# Side-chain recognition at a LAGLIDADG homing endonuclease domain

The site on this LAGLIDADG homing endonuclease domain, from the Patescibacteria group, posed a problem of mixed chemistry. A 72-residue minibinder had to cover nonpolar patches on helices and loops while accommodating the charged side chains around them.

Target sequence: MKNKLSAIKRAYLAGFLDGDGSVYVRAKPNDGYRYGFQVAPSIILFQSAKDRSKFEEICSLINLGYIRTRKDGILEYTINKIDSILEFISMVEPFVILKRKQIALMKQILEQKNKIEKEEDFAAMLKLVDSFRELNYSKKRKFRTLTP

Starting binder: DIKEAFEKLKPEVLKLVSEGTRESLLIAYRLIDALYEIAEKSDDEGLLDEFRALWRKFHGALADAVLSEDDE

Computed backbone of the complex, before any changes:
Amino acid sequence: MKNKLSAIKRAYLAGFLDGDGSVYVRAKPNDGYRYGFQVAPSIILFQSAKDRSKFEEICSLINLGYIRTRKDGILEYTINKIDSILEFISMVEPFVILKRKQIALMKQILEQKNKIEKEEDFAAMLKLVDSFRELNYSKKRKFRTLTP
Amino acid sequence: DIKEAFEKLKPEVLKLVSEGTRESLLIAYRLIDALYEIAEKSDDEGLLDEFRALWRKFHGALADAVLSEDDE
């Protein structure tokens, strides 16, 4: 099923991502992979377990990921399949404000991943993955998580 | 003055947020986007703090609208 969400719902989800979400790609060392690394993209939304019922309703609007409960009382809604990540991005990207660069970087990495034919292509993708580090340590006071 | 522009727009955004309708909130979103650019370019931590507070009120109003939204 294609996106049926109203503009107000998409704006809300984008704000949730901006305030309490994570857009990230992890490169995990793994000798079982062709170039020695597993490239694992994810989008995660976080919420307190005390708000579980409301969070589950919101996540059901997305229907692209899964919830798990951390021992510290935080809920995580994780979207980690590439097609699901791209679908979620298409819903929220027009409304995202604070994580626009992270979204663009994620899209760029996923496009590069699809075109890898040789080691040089993989190395270029890893440089893009490393750029998340720079986005997280910008010169501004954004070292703290922006918490709306 | 960039700070003056921010302070003039802030009351308009708060009014739209208080109205809380789908239409008013989507207009507020556009103004919030502009206020973020102003606050970011100013490099003024006080203005960025004002933006964050405004954004939280806006997002809370969005949450209320989504949870009460009938099929549209």

The binder's second and third helices faced the site. All structures and binding outcomes here came from computational prediction, and none was measured. Each mutant was made from the running best and compared with it. Changed residues belong to the binder, and their contact partners to the target.

1. L48K/L62Y altered the third helix, where Leu48 had no regular partner and Leu62 rested against the target's Ile8, Ala11 and Tyr12. The prediction was that the pair greatly weakened binding. No reliable pose emerged. Tyrosine may have crowded a snug nonpolar site, but the two changes were not separated.

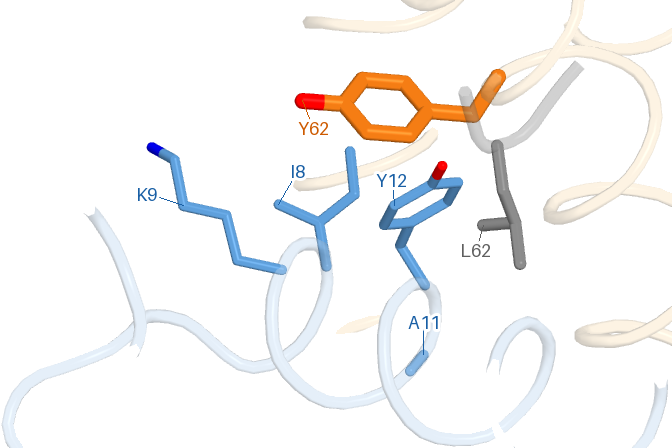
L62Y near target Ile8, Ala11 and Tyr12, with the old side chain gray, the new one orange and target residues blue. Each close-up shows one of several predicted models, with close polar atoms joined by dashes; the description keeps to bonds found in a majority of the models.

2. L67E/E69Y replaced Leu67, which grazed Lys54 and Glu57, and Glu69, which hydrogen-bonded to Ser6 and paired with Lys9. Together they left predicted binding about the same. Glu67 formed a salt bridge with Lys54, while Tyr69 only brushed Lys9. The binder's Asp71 took over Glu69's partners, perhaps compensating.

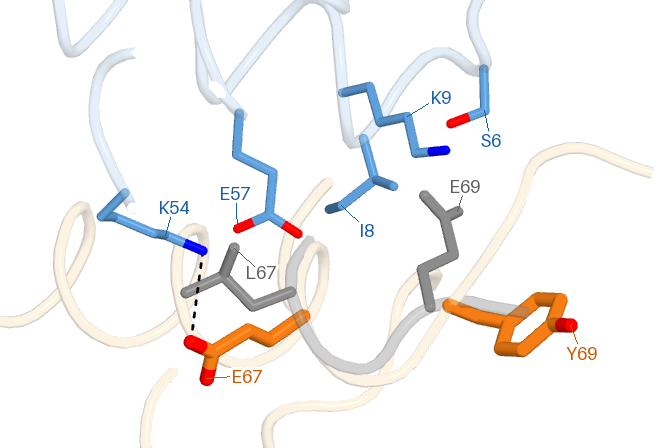
L67E/E69Y with target Ser6, Lys9, Lys54 and Glu57.

3. L62K changed only the leucine lying against Ile8, Ala11 and Tyr12. Carrying it, the binder was predicted to bind far worse than the running best. No dependable pose was found, probably because this nonpolar patch offered nothing to offset burying a charge.

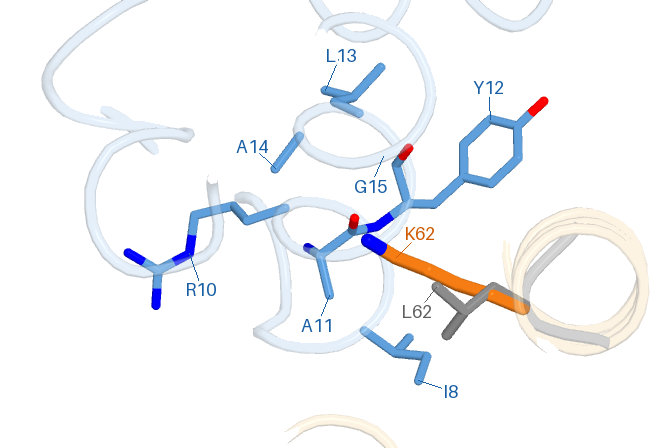
L62K, laid onto the earlier design's pose, near target Ile8, Ala11 and Tyr12.

4. D33L removed a second-helix aspartate that touched Ile97 and formed a salt bridge with Arg100. Against the target, this mutant was predicted to perform worse than the running best. Its placement was uncertain. The ion pair may have helped anchor the starting design, though that need not hold in other backgrounds.

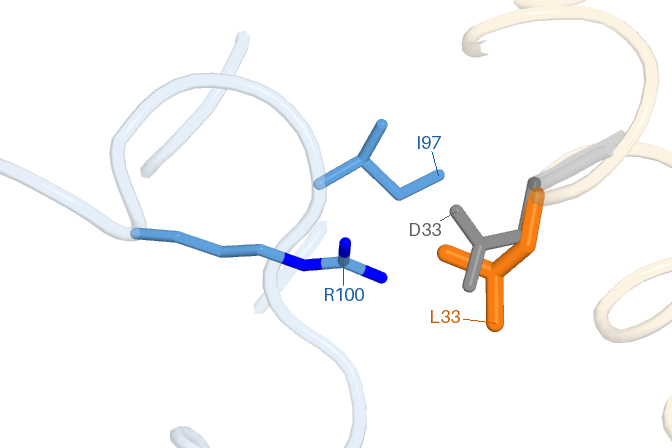
D33L with target Ile97 and Arg100.

5. E37D/H59F changed Glu37, which had no lasting contact, and His59, which lay against Tyr12, Gly15 and Phe16 and hydrogen-bonded to the backbone there. This form was predicted to outperform the starting design and became the running best. Phe59 kept the packing without the hydrogen bonds, and Asp37 just reached Arg100. Elsewhere, binder Leu67 met Ile58, while Leu25 left Ile8 and Glu69 lost some contacts. Neither change could be credited alone.

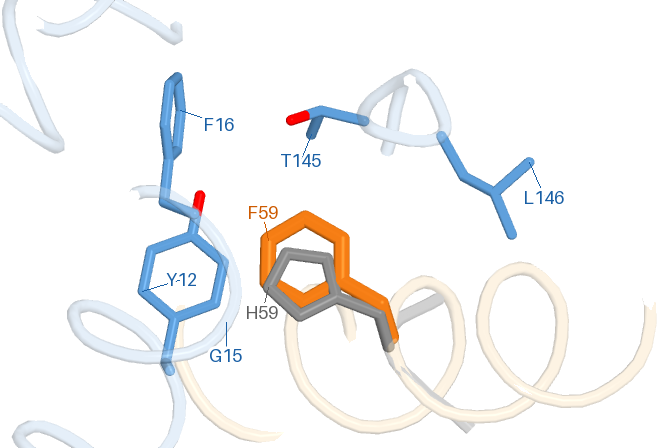
H59F with target Tyr12, Gly15 and Phe16.

6. G60M/L67F replaced third-helix Gly60, which had no steady partner, and Leu67, now touching Ile58. The pair was predicted to strengthen binding, and both changes were kept. Phe67 spread across Tyr12, Lys54, Glu57 and Ile58, and binder Leu25 regained Ile8. Met60 made no consistent contact. The broad ring may have covered more surface, or methionine may have steadied the helix better than glycine.

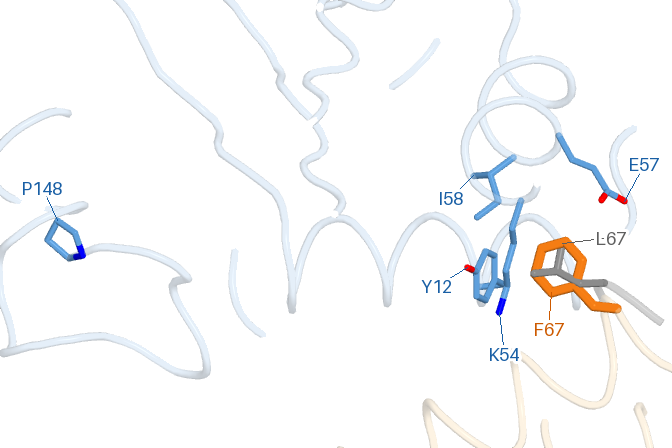
L67F with target Tyr12, Lys54, Glu57 and Ile58.

7. R22S shortened a second-helix arginine that leaned on Ile8. It helped predicted binding and was carried forward. Serine still touched Ile8, suggesting that a small side chain fitted this spot more comfortably. The mutant came out ahead even though binder Asp70 now lay near the like-charged Glu57.

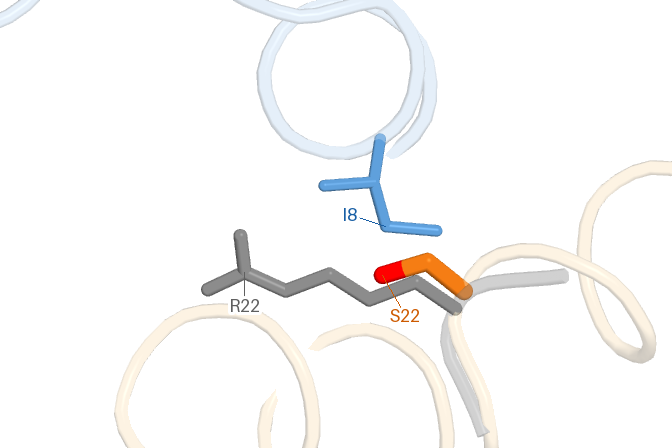
R22S with target Ile8.

8. S22Y put an aromatic ring in place of that serine beside Ile8. Carrying it, the binder was expected to bind worse than the running best. Tyr22 also touched Ile8, and binder Asp70 moved clear of Glu57. With both arginine and tyrosine trailing serine, bulk seemed the likely liability.

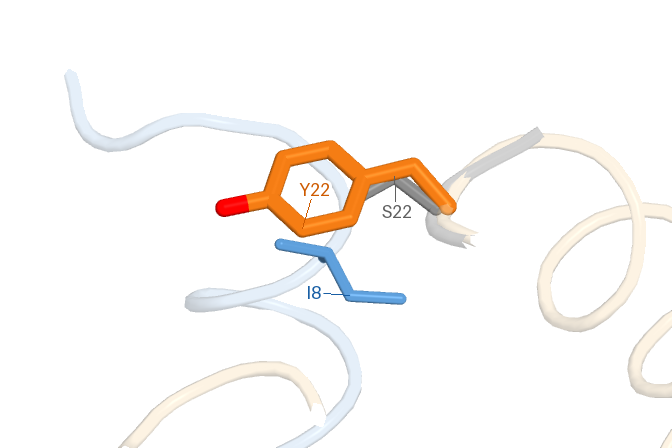
S22Y with target Ile8.

9. D70S neutralized the binder's loop aspartate near Glu57. In the prediction, this mutant performed on par with the running best, which was retained. Ser70 had no regular partner. Any repulsion had probably been weak, as is common between charges exposed to water.

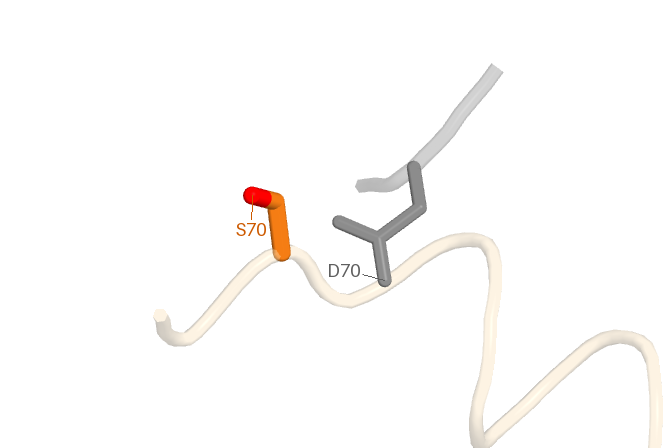
D70S, with the old binder laid onto the new pose and no target residue near enough to draw.

10. L25I exchanged a second-helix leucine touching Ile8 for its isomer. This form was predicted to perform worse than the running best. Ile25 kept the contact, while binder Tyr29 gained Ala11 and moved its backbone hydrogen bond from Pro94 to Phe95. Branching nearer the main chain may have disturbed the fit.

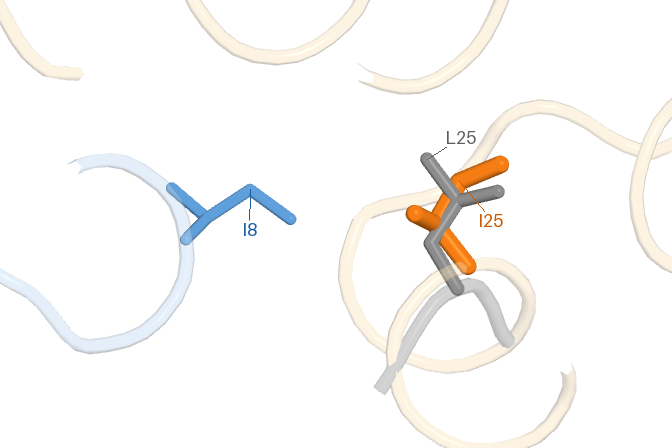
L25I with target Ile8.

11. Y29V trimmed a second-helix tyrosine that packed against Phe95 and Ile97 and hydrogen-bonded to the Pro94 backbone. The change was predicted to strengthen binding, giving a new running best. Val29 touched only Phe95, but binder Leu26 now reached Phe95, Ile32 met Ile97, and Glu40 gained a backbone hydrogen bond with Lys142. Binder Leu62 lost Ile8, and Asp70 left Glu57. Removing the ring plausibly let the helix settle against the target's loop.

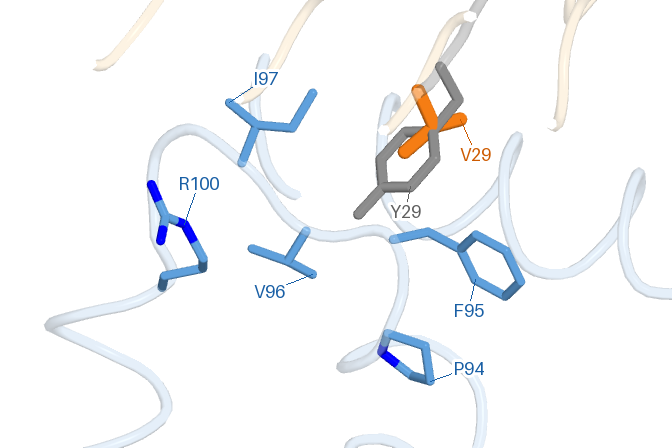
Y29V with target Pro94, Phe95 and Ile97.

12. F59H restored histidine where phenylalanine covered Tyr12, Gly15 and Phe16. It made no clear difference to predicted binding, so Phe59 stayed. His59 covered the same residues, and binder Glu40 traded Lys142 for a salt bridge with Lys101. Either flat ring apparently sufficed here, cautioning against crediting phenylalanine for the gain in mutant 5.

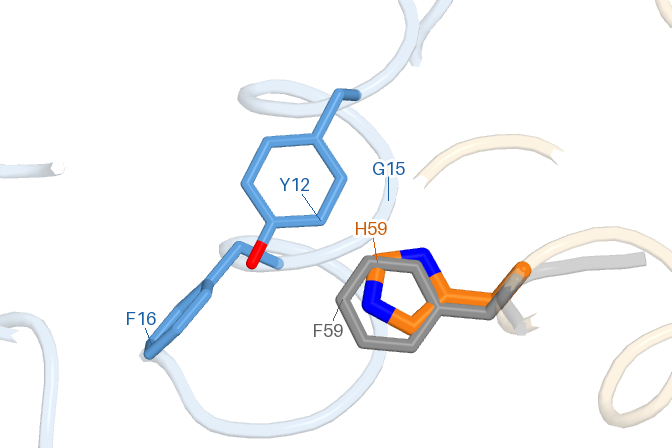
F59H with target Tyr12, Gly15 and Phe16.

13. D33E/A65I enlarged Asp33, paired with Arg100, and third-helix Ala65, which touched Ile8. Carrying both, the binder was predicted to bind like the running best, and neither was kept. Glu33 preserved the salt bridge and packed against Ile97 and Arg100, while Ile65 stayed on Ile8. Binder Glu40 and Arg52 lost contacts with Lys142, possibly offsetting any gain.

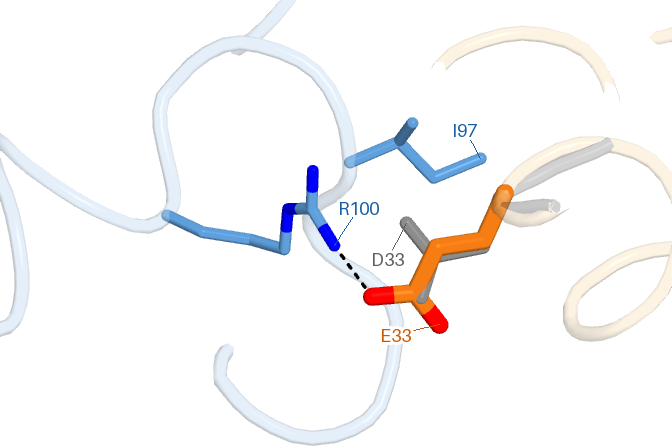
D33E with target Ile97 and Arg100.

14. D43E/R56K altered loop residue Asp43, which skimmed Lys142, and Arg56, which hydrogen-bonded to the backbone of Thr145 and Leu146. This mutant's predicted performance matched the running best. Neither new side chain held a partner, so arginine's hydrogen bonds seemed dispensable, perhaps because water could replace them.

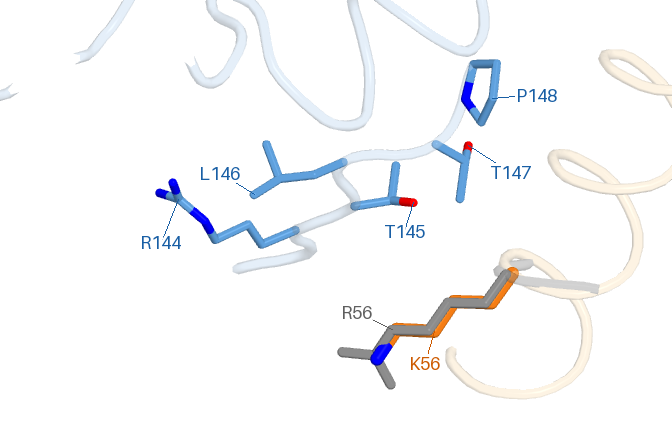
R56K with target Thr145 and Leu146.

15. D70N substituted an amide for the loop aspartate, which by then had no steady contact. This form was predicted to perform on a par with the running best. Asn70 likewise found no partner, consistent with a position outside the interface.

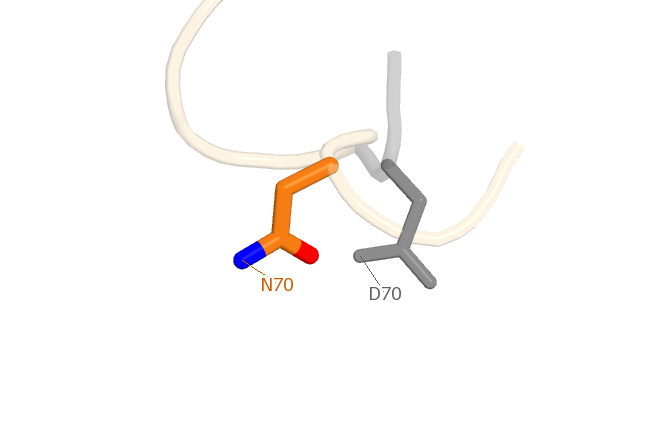
D70N, with no target residue close enough to show.

16. R30K swapped basic residues at a second-helix position with no regular target contact. The prediction was that binding remained about the same. Lys30 also stayed unengaged. Binder Glu40 and Arg52 again lost contacts with Lys142, suggesting that these counted for little.

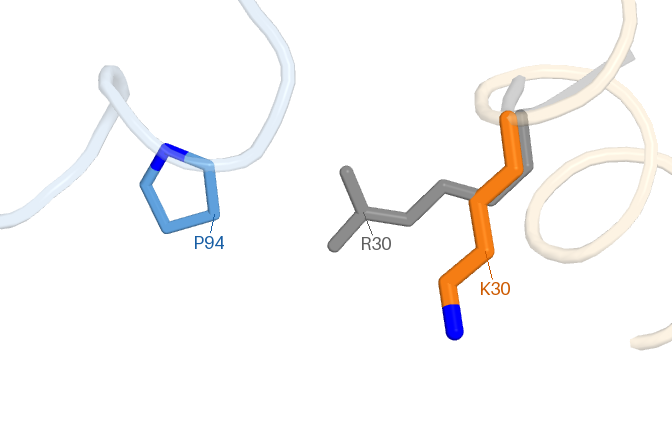
R30K with target Pro94.

17. D33V/W55N removed the salt bridge to Arg100 and a third-helix tryptophan lying over Gly15 and Gly19. Together they had no clear effect on predicted binding and were not adopted. Val33 packed against Ile97, as did binder Phe58, while Asn55 grazed Ile97 and Leu98. Unlike in mutant 4, losing the acid was tolerated, possibly through this new packing or the changes accumulated since.

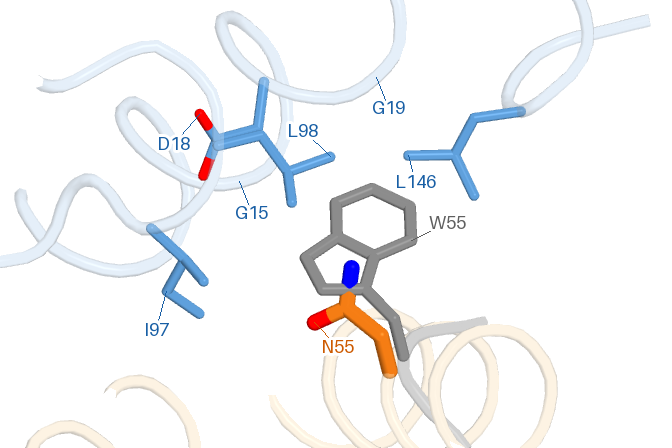
W55N with target Gly15, Gly19, Ile97 and Leu98.

18. L26V/F67W changed Leu26, which touched Ala7, Ile8 and Phe95, and Phe67, which spanned Tyr12, Lys54, Glu57 and Ile58. Carrying both, the binder was expected to bind like the running best. Val26 lost Phe95, while Trp67 added Leu61 to the ring's partners. The effects may have cancelled, or both may have been small.

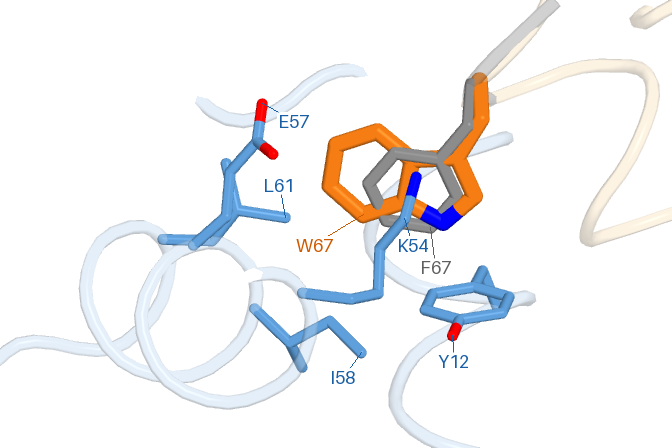
F67W with target Tyr12, Lys54, Glu57, Ile58 and Leu61.

The best design overall was mutant 11, carrying R22S/Y29V/E37D/H59F/G60M/L67F. It was predicted to bind far better than the starting design, with a confidently modelled interface.

Final binder: DIKEAFEKLKPEVLKLVSEGTSESLLIAVRLIDALYDIAEKSDDEGLLDEFRALWRKFFMALADAVFSEDDE

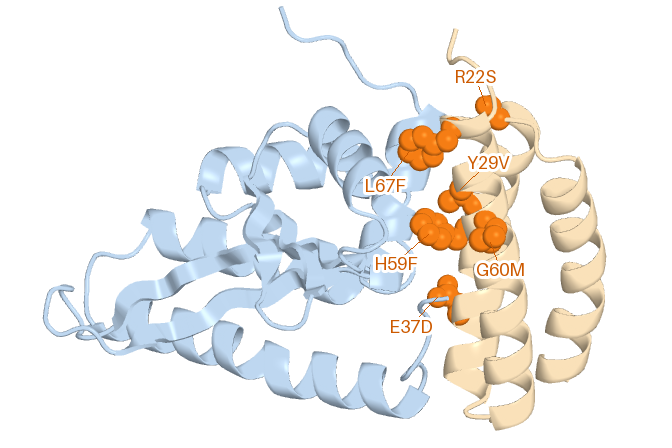
The final complex, with the target pale blue, the binder pale orange and side chains differing from the start as orange spheres.

The predictions favored close nonpolar packing around the target's Ile8, Ala11 and Tyr12, with leucine at binder positions 25 and 62. They also favored compact side chains on the second helix: serine at 22, beside Ile8, and valine at 29, against Phe95. Flat rings suited the third helix, with phenylalanine or histidine at 59, over Gly15 and Phe16, and phenylalanine or tryptophan at 67, between Tyr12 and Ile58, although position 67 was never changed alone.

Binder Asp33 and Asp37 both paired with the target's Arg100 in the final model, but the acid at 33 seemed to matter only in some backgrounds. Conservative changes at 30, 43 and 56, and removing the charge at 70, offered no predicted gain. The predictions argued most strongly against lysine at 62, with tyrosine there also suspect, and plainly against bulky residues at 22, isoleucine at 25, tyrosine at 29 and, in the starting design, leucine at 33.